User: The target is an HTH merR-type domain-containing protein from Chloroflexota.

Target sequence: MPIRINGSIYYRTAEAARIAGVSRSTLLRWVEKGIIEDTPRRDRRGWRLFTEEAVKEIKREASTVEESEQCGRVSGRQ

Starting antibody Fv, numbered sequentially along each chain: VH: EVQLQQSGAELVKPGASVKLSCTASGFTLSYLGVHWVKQRPEQGLEWIGRIGHNTGEAKYDPKFQGKATITADTSSNSAYLQLSSLTSEDTAVYYCSRVSLTGALEYWGQGTLVTVSA VL: DIQMTQSPSSLSASLGGKVTITCKASQDIDKYLAWYQHKPGKGPRLLIHYGSNLQPGIPSRFSGSGSGRDYSFSISNLEPEDIATYYCLQTYSLATFGGGTKLEIK

Predicted starting complex, target first:
Amino acid sequence: MPIRINGSIYYRTAEAARIAGVSRSTLLRWVEKGIIEDTPRRDRRGWRLFTEEAVKEIKREASTVEESEQCGRVSGRQ
Amino acid sequence: EVQLQQSGAELVKPGASVKLSCTASGFTLSYLGVHWVKQRPEQGLEWIGRIGHNTGEAKYDPKFQGKATITADTSSNSAYLQLSSLTSEDTAVYYCSRVSLTGALEYWGQGTLVTVSA
Amino acid sequence: DIQMTQSPSSLSASLGGKVTITCKASQDIDKYLAWYQHKPGKGPRLLIHYGSNLQPGIPSRFSGSGSGRDYSFSISNLEPEDIATYYCLQTYSLATFGGGTKLEIK
Repeated sequence: MPIRINGSIYYRTAEAARIAGVSRSTLLRWVEKGIIEDTPRRDRRGWRLFTEEAVKEIKREASTVEESEQCGRVSGRQ
Repeated sequence: EVQLQQSGAELVKPGASVKLSCTASGFTLSYLGVHWVKQRPEQGLEWIGRIGHNTGEAKYDPKFQGKATITADTSSNSAYLQLSSLTSEDTAVYYCSRVSLTGALEYWGQGTLVTVSA
Repeated sequence: DIQMTQSPSSLSASLGGKVTITCKASQDIDKYLAWYQHKPGKGPRLLIHYGSNLQPGIPSRFSGSGSGRDYSFSISNLEPEDIATYYCLQTYSLATFGGGTKLEIK
């Protein structure tokens, strides 16, 4: 469920991962390993809030990797 | 097209400081981190540290604590490496790189040669 | 602090041959291990990510394998352009390069 703060849209980790097309555990692992910068924003209960822009970027980058793997029956030849 | 453009070569004296830049084009620096790597001919590649572009938080290899300072500037789409108290051991080529979602350093700048000479 | 031990430090091999380079991590790195080619005057080139996944555009004669602490990288059917120094890099916790392997082709 998106969260609106001052007209801006934010997503908690589970929703952010779902929109980006990855598992929640994968997204958290990326954050833990520093692959993706941790969001500084938290809700009142301390849960991460991802900006809409962050989620769009993660989705774009994840789709690029997926496109390479779809060609991947021959990717080893390149 | 993703490119990382680094600043030009530096010739500096021992004890001075230098600040190197790395500017992205073809993408906006964002939630994927920027890393810095040192290359000396006899010592190979050494990871210096990384920075989160939006948080401004940097992490360093312990060997570079106090030597290196990594910063970022969102408005110029750039990251910086400052090296302080330069010695001959700091003579090297310095690369910036962007990590990909695979966890690997996939995109690399062309490198900046720093020469520390009396 | 994760240490990477890369072996051997240098290799000499014949055209058309095969070489294998290893990296051992001081702890389990869960396949967060990449292999790079580095030639003088150029930036490092990513060959293999996540232990075994070949980058797009890299010839299939390059391969990687391993898990846990132990990782291997091989080049088959060696060509003259393979003369370079090769490095592993772990990114499980911070990042650490292996010591590198200089490859010569005789």

Model: Every structure and binding effect described here is a computed prediction, not a measurement.

User: Rate the first trial, heavy Leu101Met with light Leu54Asn and Thr91Tyr: helps, hurts, or neutral?

Model: It is predicted to hurt. These substitutions lie in CDR-H3, CDR-L2 and CDR-L3, but neither this variant nor the starting design docks reliably, so contacts cannot explain the decline.

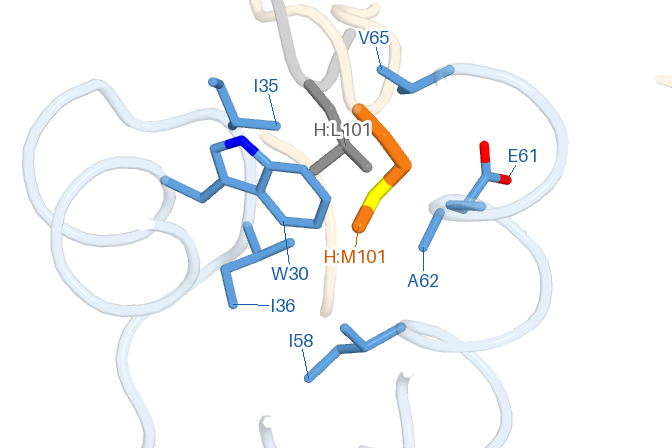
Heavy Leu101Met near target Trp30, Ile36 and Glu61, with the old side chain gray, the new one orange and target residues blue. These views use one predicted model apiece and draw its polar contacts as dashes; the discussion ignores those that don't recur across predictions.

User: Is heavy Tyr31Trp with Thr55Asn harmful or helpful?

Model: Neither, by prediction. CDR-H1 gets a larger aromatic and CDR-H2 stays polar, while the binding position remains uncertain.

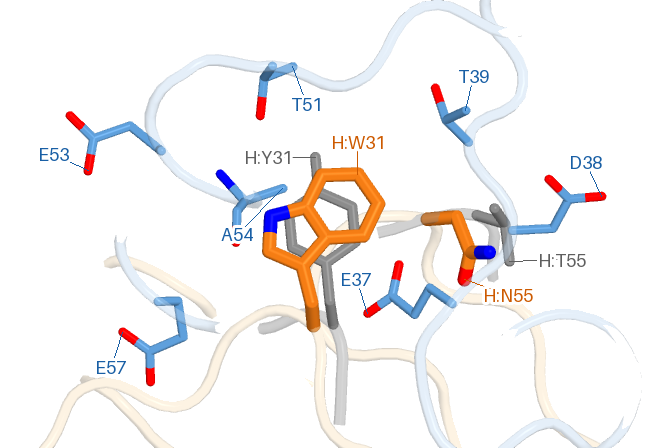
Heavy Tyr31Trp and Thr55Asn with target Glu37, Ala54 and Glu57.

User: Should heavy Thr55Gly with Val99Tyr go into affinity maturation?

Model: No; the pair is predicted to undermine binding. It removes a CDR-H2 side chain and enlarges one in CDR-H3, with no dependable structure to show which matters.

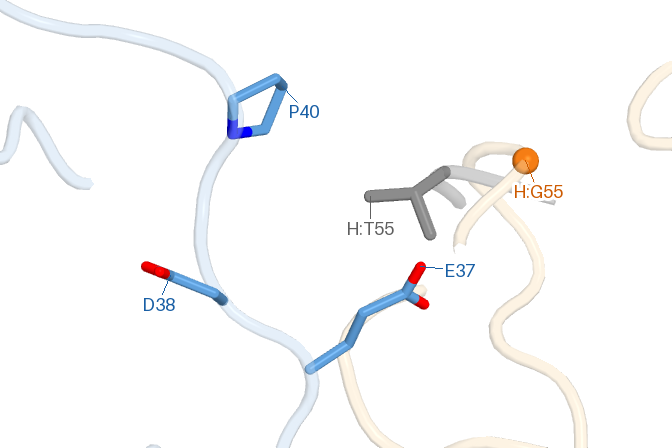
Heavy Thr55Gly with target Glu37, Asp38 and Pro40.

User: Does heavy Thr28His with Gly103Ile retain, exceed, or fall short of the running best's binding?

Model: It is expected to fall short. Replacing glycine could restrict CDR-H3, but the docking is too uncertain to implicate either substitution.

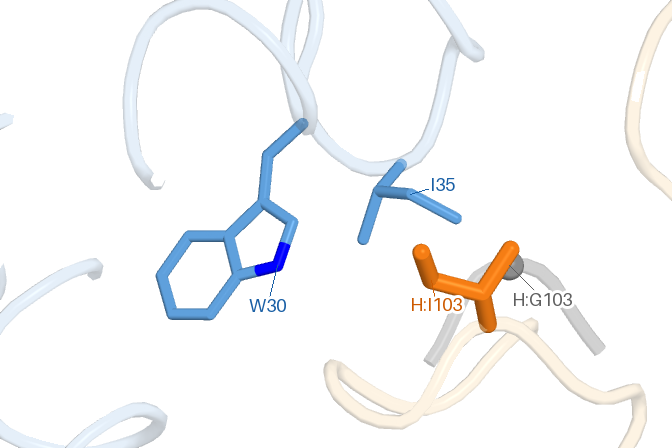
Heavy Gly103Ile with target Trp30 and Ile35.

User: How does heavy Ser30Thr with Leu101Ser rate?

Model: It hurts predicted binding. CDR-H1 gains a methyl group and CDR-H3 loses a hydrophobic side chain, again without trustworthy contacts.

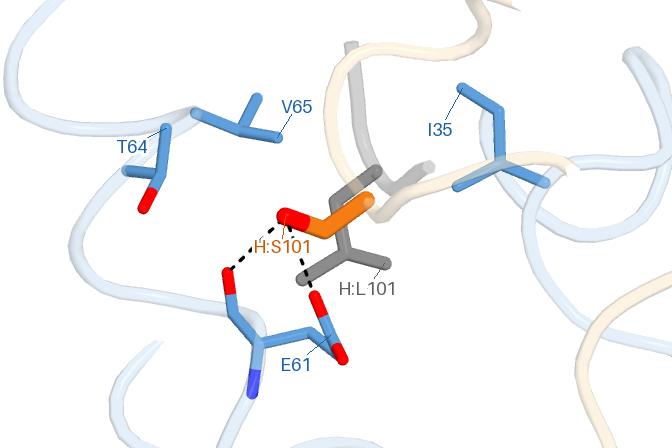
Heavy Leu101Ser with target Ile35, Glu61 and Val65, the old binder overlaid on the new pose.

User: Is heavy Thr55Ile with light Tyr92Phe harmful or helpful?

Model: Apparently neither, in the model. Each removes a hydroxyl, and the placement stays unresolved. The starting design remains the running best.

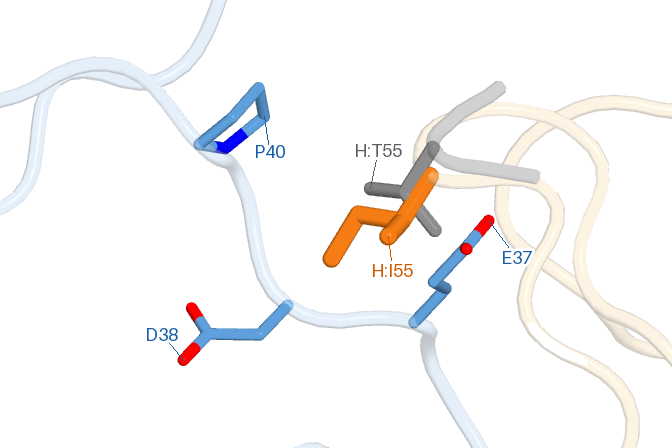
Heavy Thr55Ile with target Glu37, Asp38 and Pro40.

User: Should heavy Tyr31Pro with light Tyr92Asp go forward?

Model: Yes; the pair is predicted to boost binding and becomes the running best. Where neither tyrosine had a reliable placement, there is now a defined interface. Heavy Pro31 nestles against target Ile36, Ala54, Glu57 and Ile58 and forms a backbone-to-backbone hydrogen bond with Glu37. Light Asp92 makes a salt bridge to target Lys33. A compact ring on a largely hydrophobic patch and an acid beside a lysine both make sense, though their contributions cannot be separated.

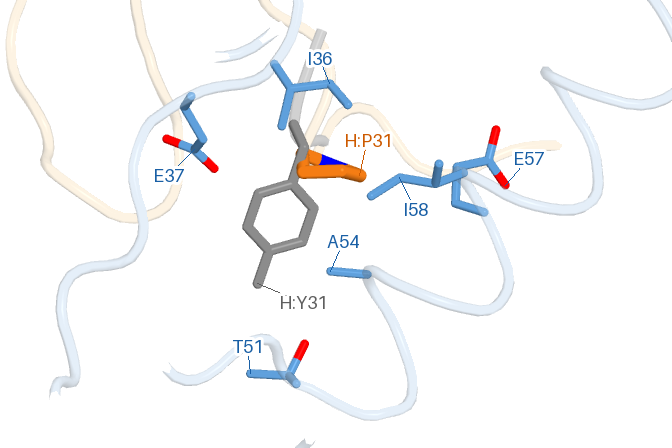
Heavy Tyr31Pro with target Ile36, Glu37, Ala54, Glu57 and Ile58.

User: How does heavy Gly33Ala with His53Pro compare with the running best?

Model: It far exceeds it in predicted binding, and both are kept. Heavy Gly33 only grazed target Ile35, whereas Ala33 bonds to it backbone to backbone. Heavy position 53 gives up a backbone hydrogen bond to target Glu37, but heavy Thr55 gains a hydrogen bond and packing there, and heavy Val99 settles against Ile35.

Heavy Arg98 loses its salt bridge to target Glu57 and heavy Asn54 leaves Pro40, while an unfavorable pairing of heavy Glu106 with target Glu61 disappears. Both new residues restrict the backbone, so they may hold the loops in a better-fitting shape.

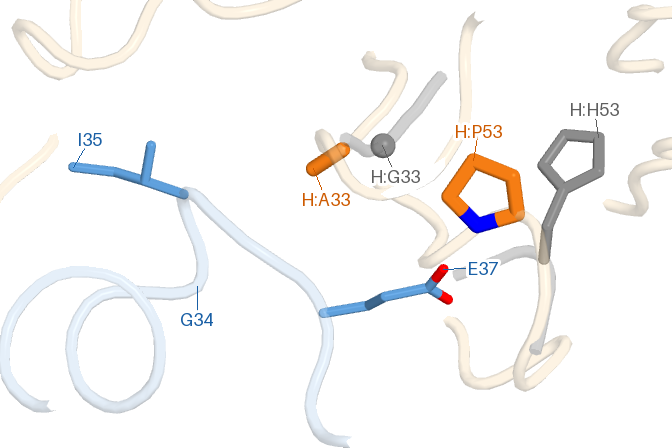
Heavy Gly33Ala and His53Pro with target Gly34, Ile35 and Glu37.

User: Rate heavy Ala58Thr and Ser100Arg with light Tyr32Trp.

Model: They help, by prediction, and all three join the running best. Heavy Ser100 merely brushed target Ile35; Arg100 forms a salt bridge with Glu61. Light Trp32 keeps the tyrosine's contact with target Lys33, and its larger ring also reaches Ile35. Light Asp92 adds a backbone hydrogen bond to Lys33.

These gains plausibly outweigh the lost packing of heavy Leu32 against target Glu61 and heavy Thr102 against Val65. Heavy position 58 has no consistent contact either way and may be a passenger.

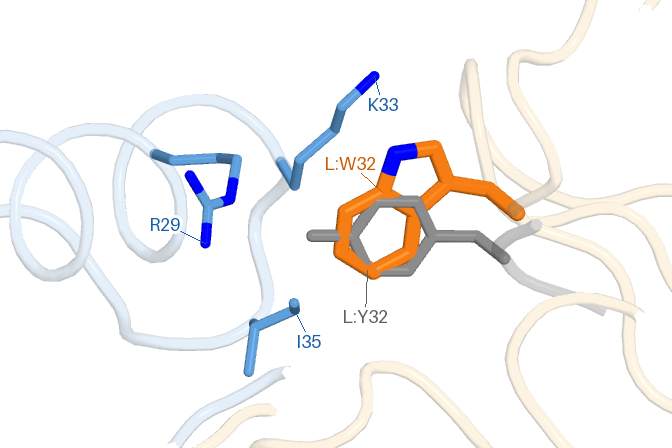
Light Tyr32Trp with target Arg29, Lys33 and Ile35.

User: Is heavy Leu32Ile with light Pro56Asn harmful or helpful?

Model: Harmful, according to the prediction. Heavy Leu32 rests against target Ile36, while Ile32 only skims Ile35, Ile36 and Glu61, perhaps because it branches closer to the backbone. Light Asn56 adds just a faint touch on target Ser68, and heavy Thr102 regains Val65 without rescuing the variant.

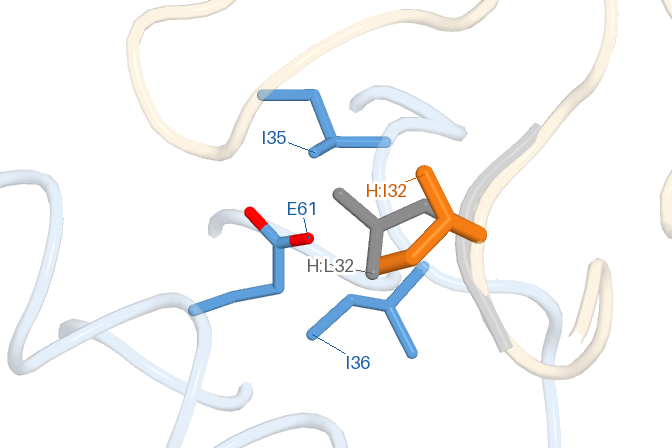
Heavy Leu32Ile with target Ile35, Ile36 and Glu61.

User: Should heavy Pro31Leu, Val99Ile and Leu101Asn be adopted?

Model: No; together they weaken modelled binding. Heavy Leu31 and Ile99 keep their predecessors' contacts. Heavy Asn101 gains hydrogen bonds to target Glu61 but loses leucine's packing against Ile36 and Ala62 and its backbone bond to Trp30. Heavy Arg98 also loses a salt bridge to Glu61, and heavy Ser30 switches from target Glu37 to Glu57. A polar residue on a hydrophobic patch is a plausible cause, though not an isolated one.

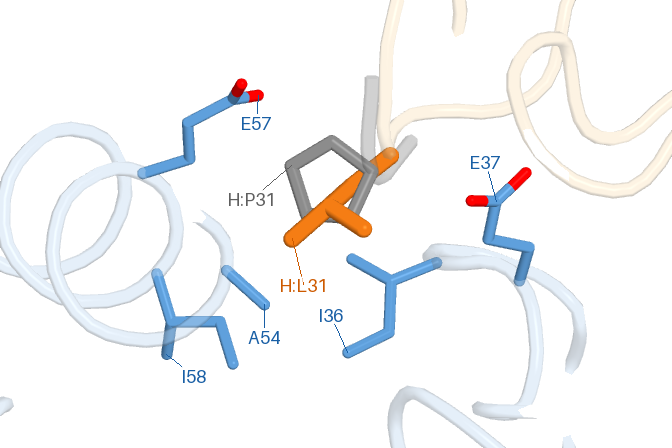
Heavy Pro31Leu with target Ile36, Glu37, Ala54, Glu57 and Ile58.

User: Does heavy Arg50Tyr with Gly52Ala and Thr55Arg retain, exceed, or fall short of the running best's binding?

Model: It falls short in the prediction. Heavy position 50 stays marginal, and Ala52 meets target Glu37 more closely than glycine did. Heavy Arg55 keeps its backbone bond to Glu37 and its contact with Pro40, but loses threonine's other hydrogen bond and packing with Glu37, and forms no salt bridge. Heavy Ser30 lets go of Glu37 too. Opposite charge alone seems insufficient here.

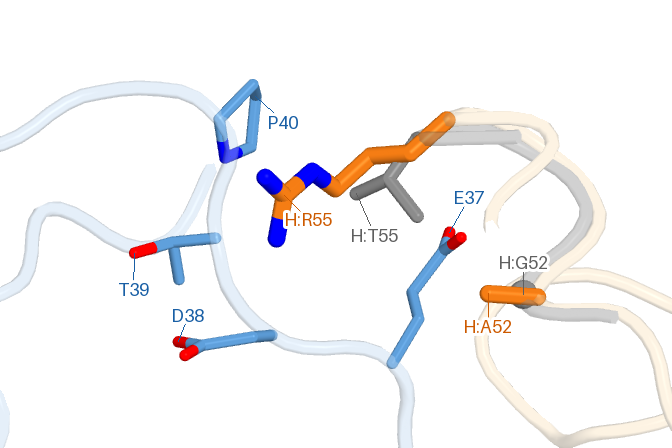
Heavy Thr55Arg and Gly52Ala with target Glu37, Asp38 and Pro40.

User: Rate heavy Thr28Phe and Ser30Phe with light Tyr50Ser.

Model: Neutral, as computed, so they are left out. Heavy position 28 still lies against target Glu57. Heavy Phe30 trades serine's hydrogen bond to Glu37 for packing against Glu37, Glu53 and Ala54. Light position 50 loses target Arg73, and heavy Thr55 loses Pro40 and a hydrogen bond to Glu37. New packing, including light Trp32 against target Arg29, may offset these losses.

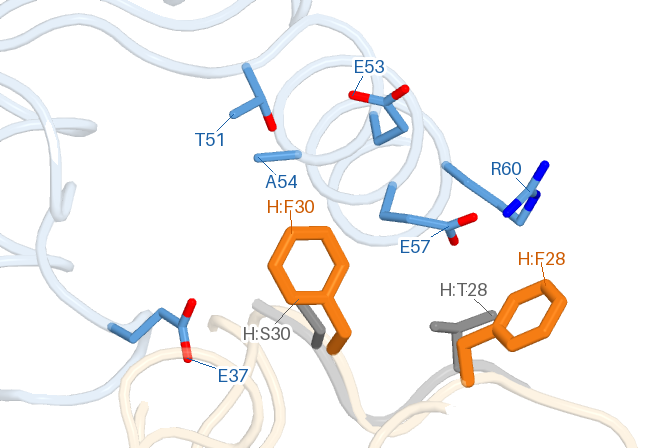
Heavy Ser30Phe and Thr28Phe with target Glu37, Glu53, Ala54 and Glu57.

User: Is heavy Thr28Ser with Asn54Phe and Leu101Ile harmful or helpful?

Model: Neither, it appears from the model, and the running best stands. Heavy Ser28 still meets target Glu57, and heavy Phe54 keeps the backbone bond to Glu37 while adding Pro40. Heavy Ile101 retains target Trp30, Glu61 and Ala62, exchanges Ile36 for Val65 and adds a backbone bond to Glu61. This suggests the patch accepts either branched hydrophobic residue.

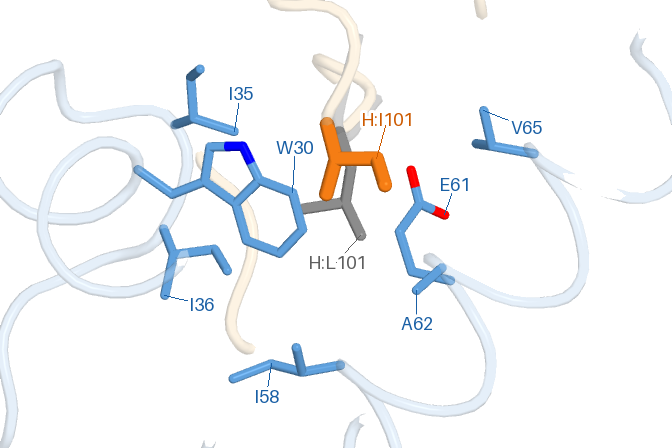
Heavy Leu101Ile with target Trp30, Ile36, Glu61, Ala62 and Val65.

User: Should heavy Ala33Asp, Thr55Ala and Arg100Leu go into affinity maturation?

Model: No; they are predicted to undermine binding severely, and the complex no longer docks reliably. Heavy Asp33 puts a charge where alanine bonded to hydrophobic target Ile35, heavy Ala55 lacks the hydroxyl available to Glu37, and heavy Leu100 cannot form a salt bridge with Glu61. Any of these could contribute.

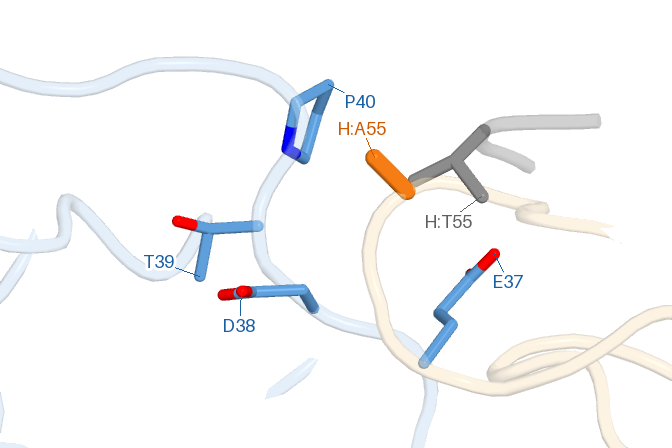
Heavy Thr55Ala with target Glu37, Asp38 and Pro40, the variant overlaid on the earlier pose.

User: Which design is best overall, and what does this target want?

Model: The ninth trial's design, with a confidently modelled interface and far better predicted binding than the start. It carries heavy Tyr31Pro, Gly33Ala, His53Pro, Ala58Thr and Ser100Arg, plus light Tyr32Trp and Tyr92Asp.

Final sequence: VH: EVQLQQSGAELVKPGASVKLSCTASGFTLSPLAVHWVKQRPEQGLEWIGRIGPNTGETKYDPKFQGKATITADTSSNSAYLQLSSLTSEDTAVYYCSRVRLTGALEYWGQGTLVTVSA VL: DIQMTQSPSSLSASLGGKVTITCKASQDIDKWLAWYQHKPGKGPRLLIHYGSNLQPGIPSRFSGSGSGRDYSFSISNLEPEDIATYYCLQTDSLATFGGGTKLEIK

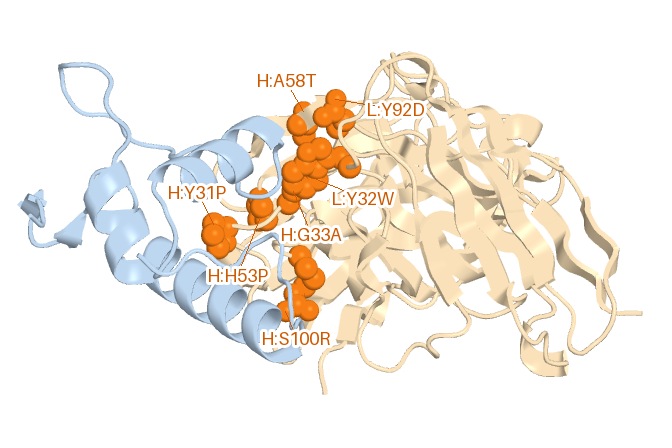
The final complex, target pale blue and binder pale orange, with side chains that differ from the start as orange spheres.

The predictions favor backbone pairing with the target's Ile35 to Glu37 loop through compact heavy Pro31 and Ala33, with Pro53 nearby and Thr55 bonding to Glu37. They favor hydrophobic cover around it: heavy Leu32 against target Ile36, heavy Val99 and light Trp32 against Ile35, and leucine or isoleucine at heavy 101 against Trp30 and Ala62. Complementary charges complete the site, with heavy Arg98 and Arg100 facing target Glu61 and light Asp92 facing Lys33. Heavy 28, 30 and 54 appear more tolerant.

Since every trial combines substitutions, the cautions are inferences: avoid polar residues at heavy 101, isoleucine at heavy 32, a charge at heavy 33 and losing the arginine salt bridges to target Glu61.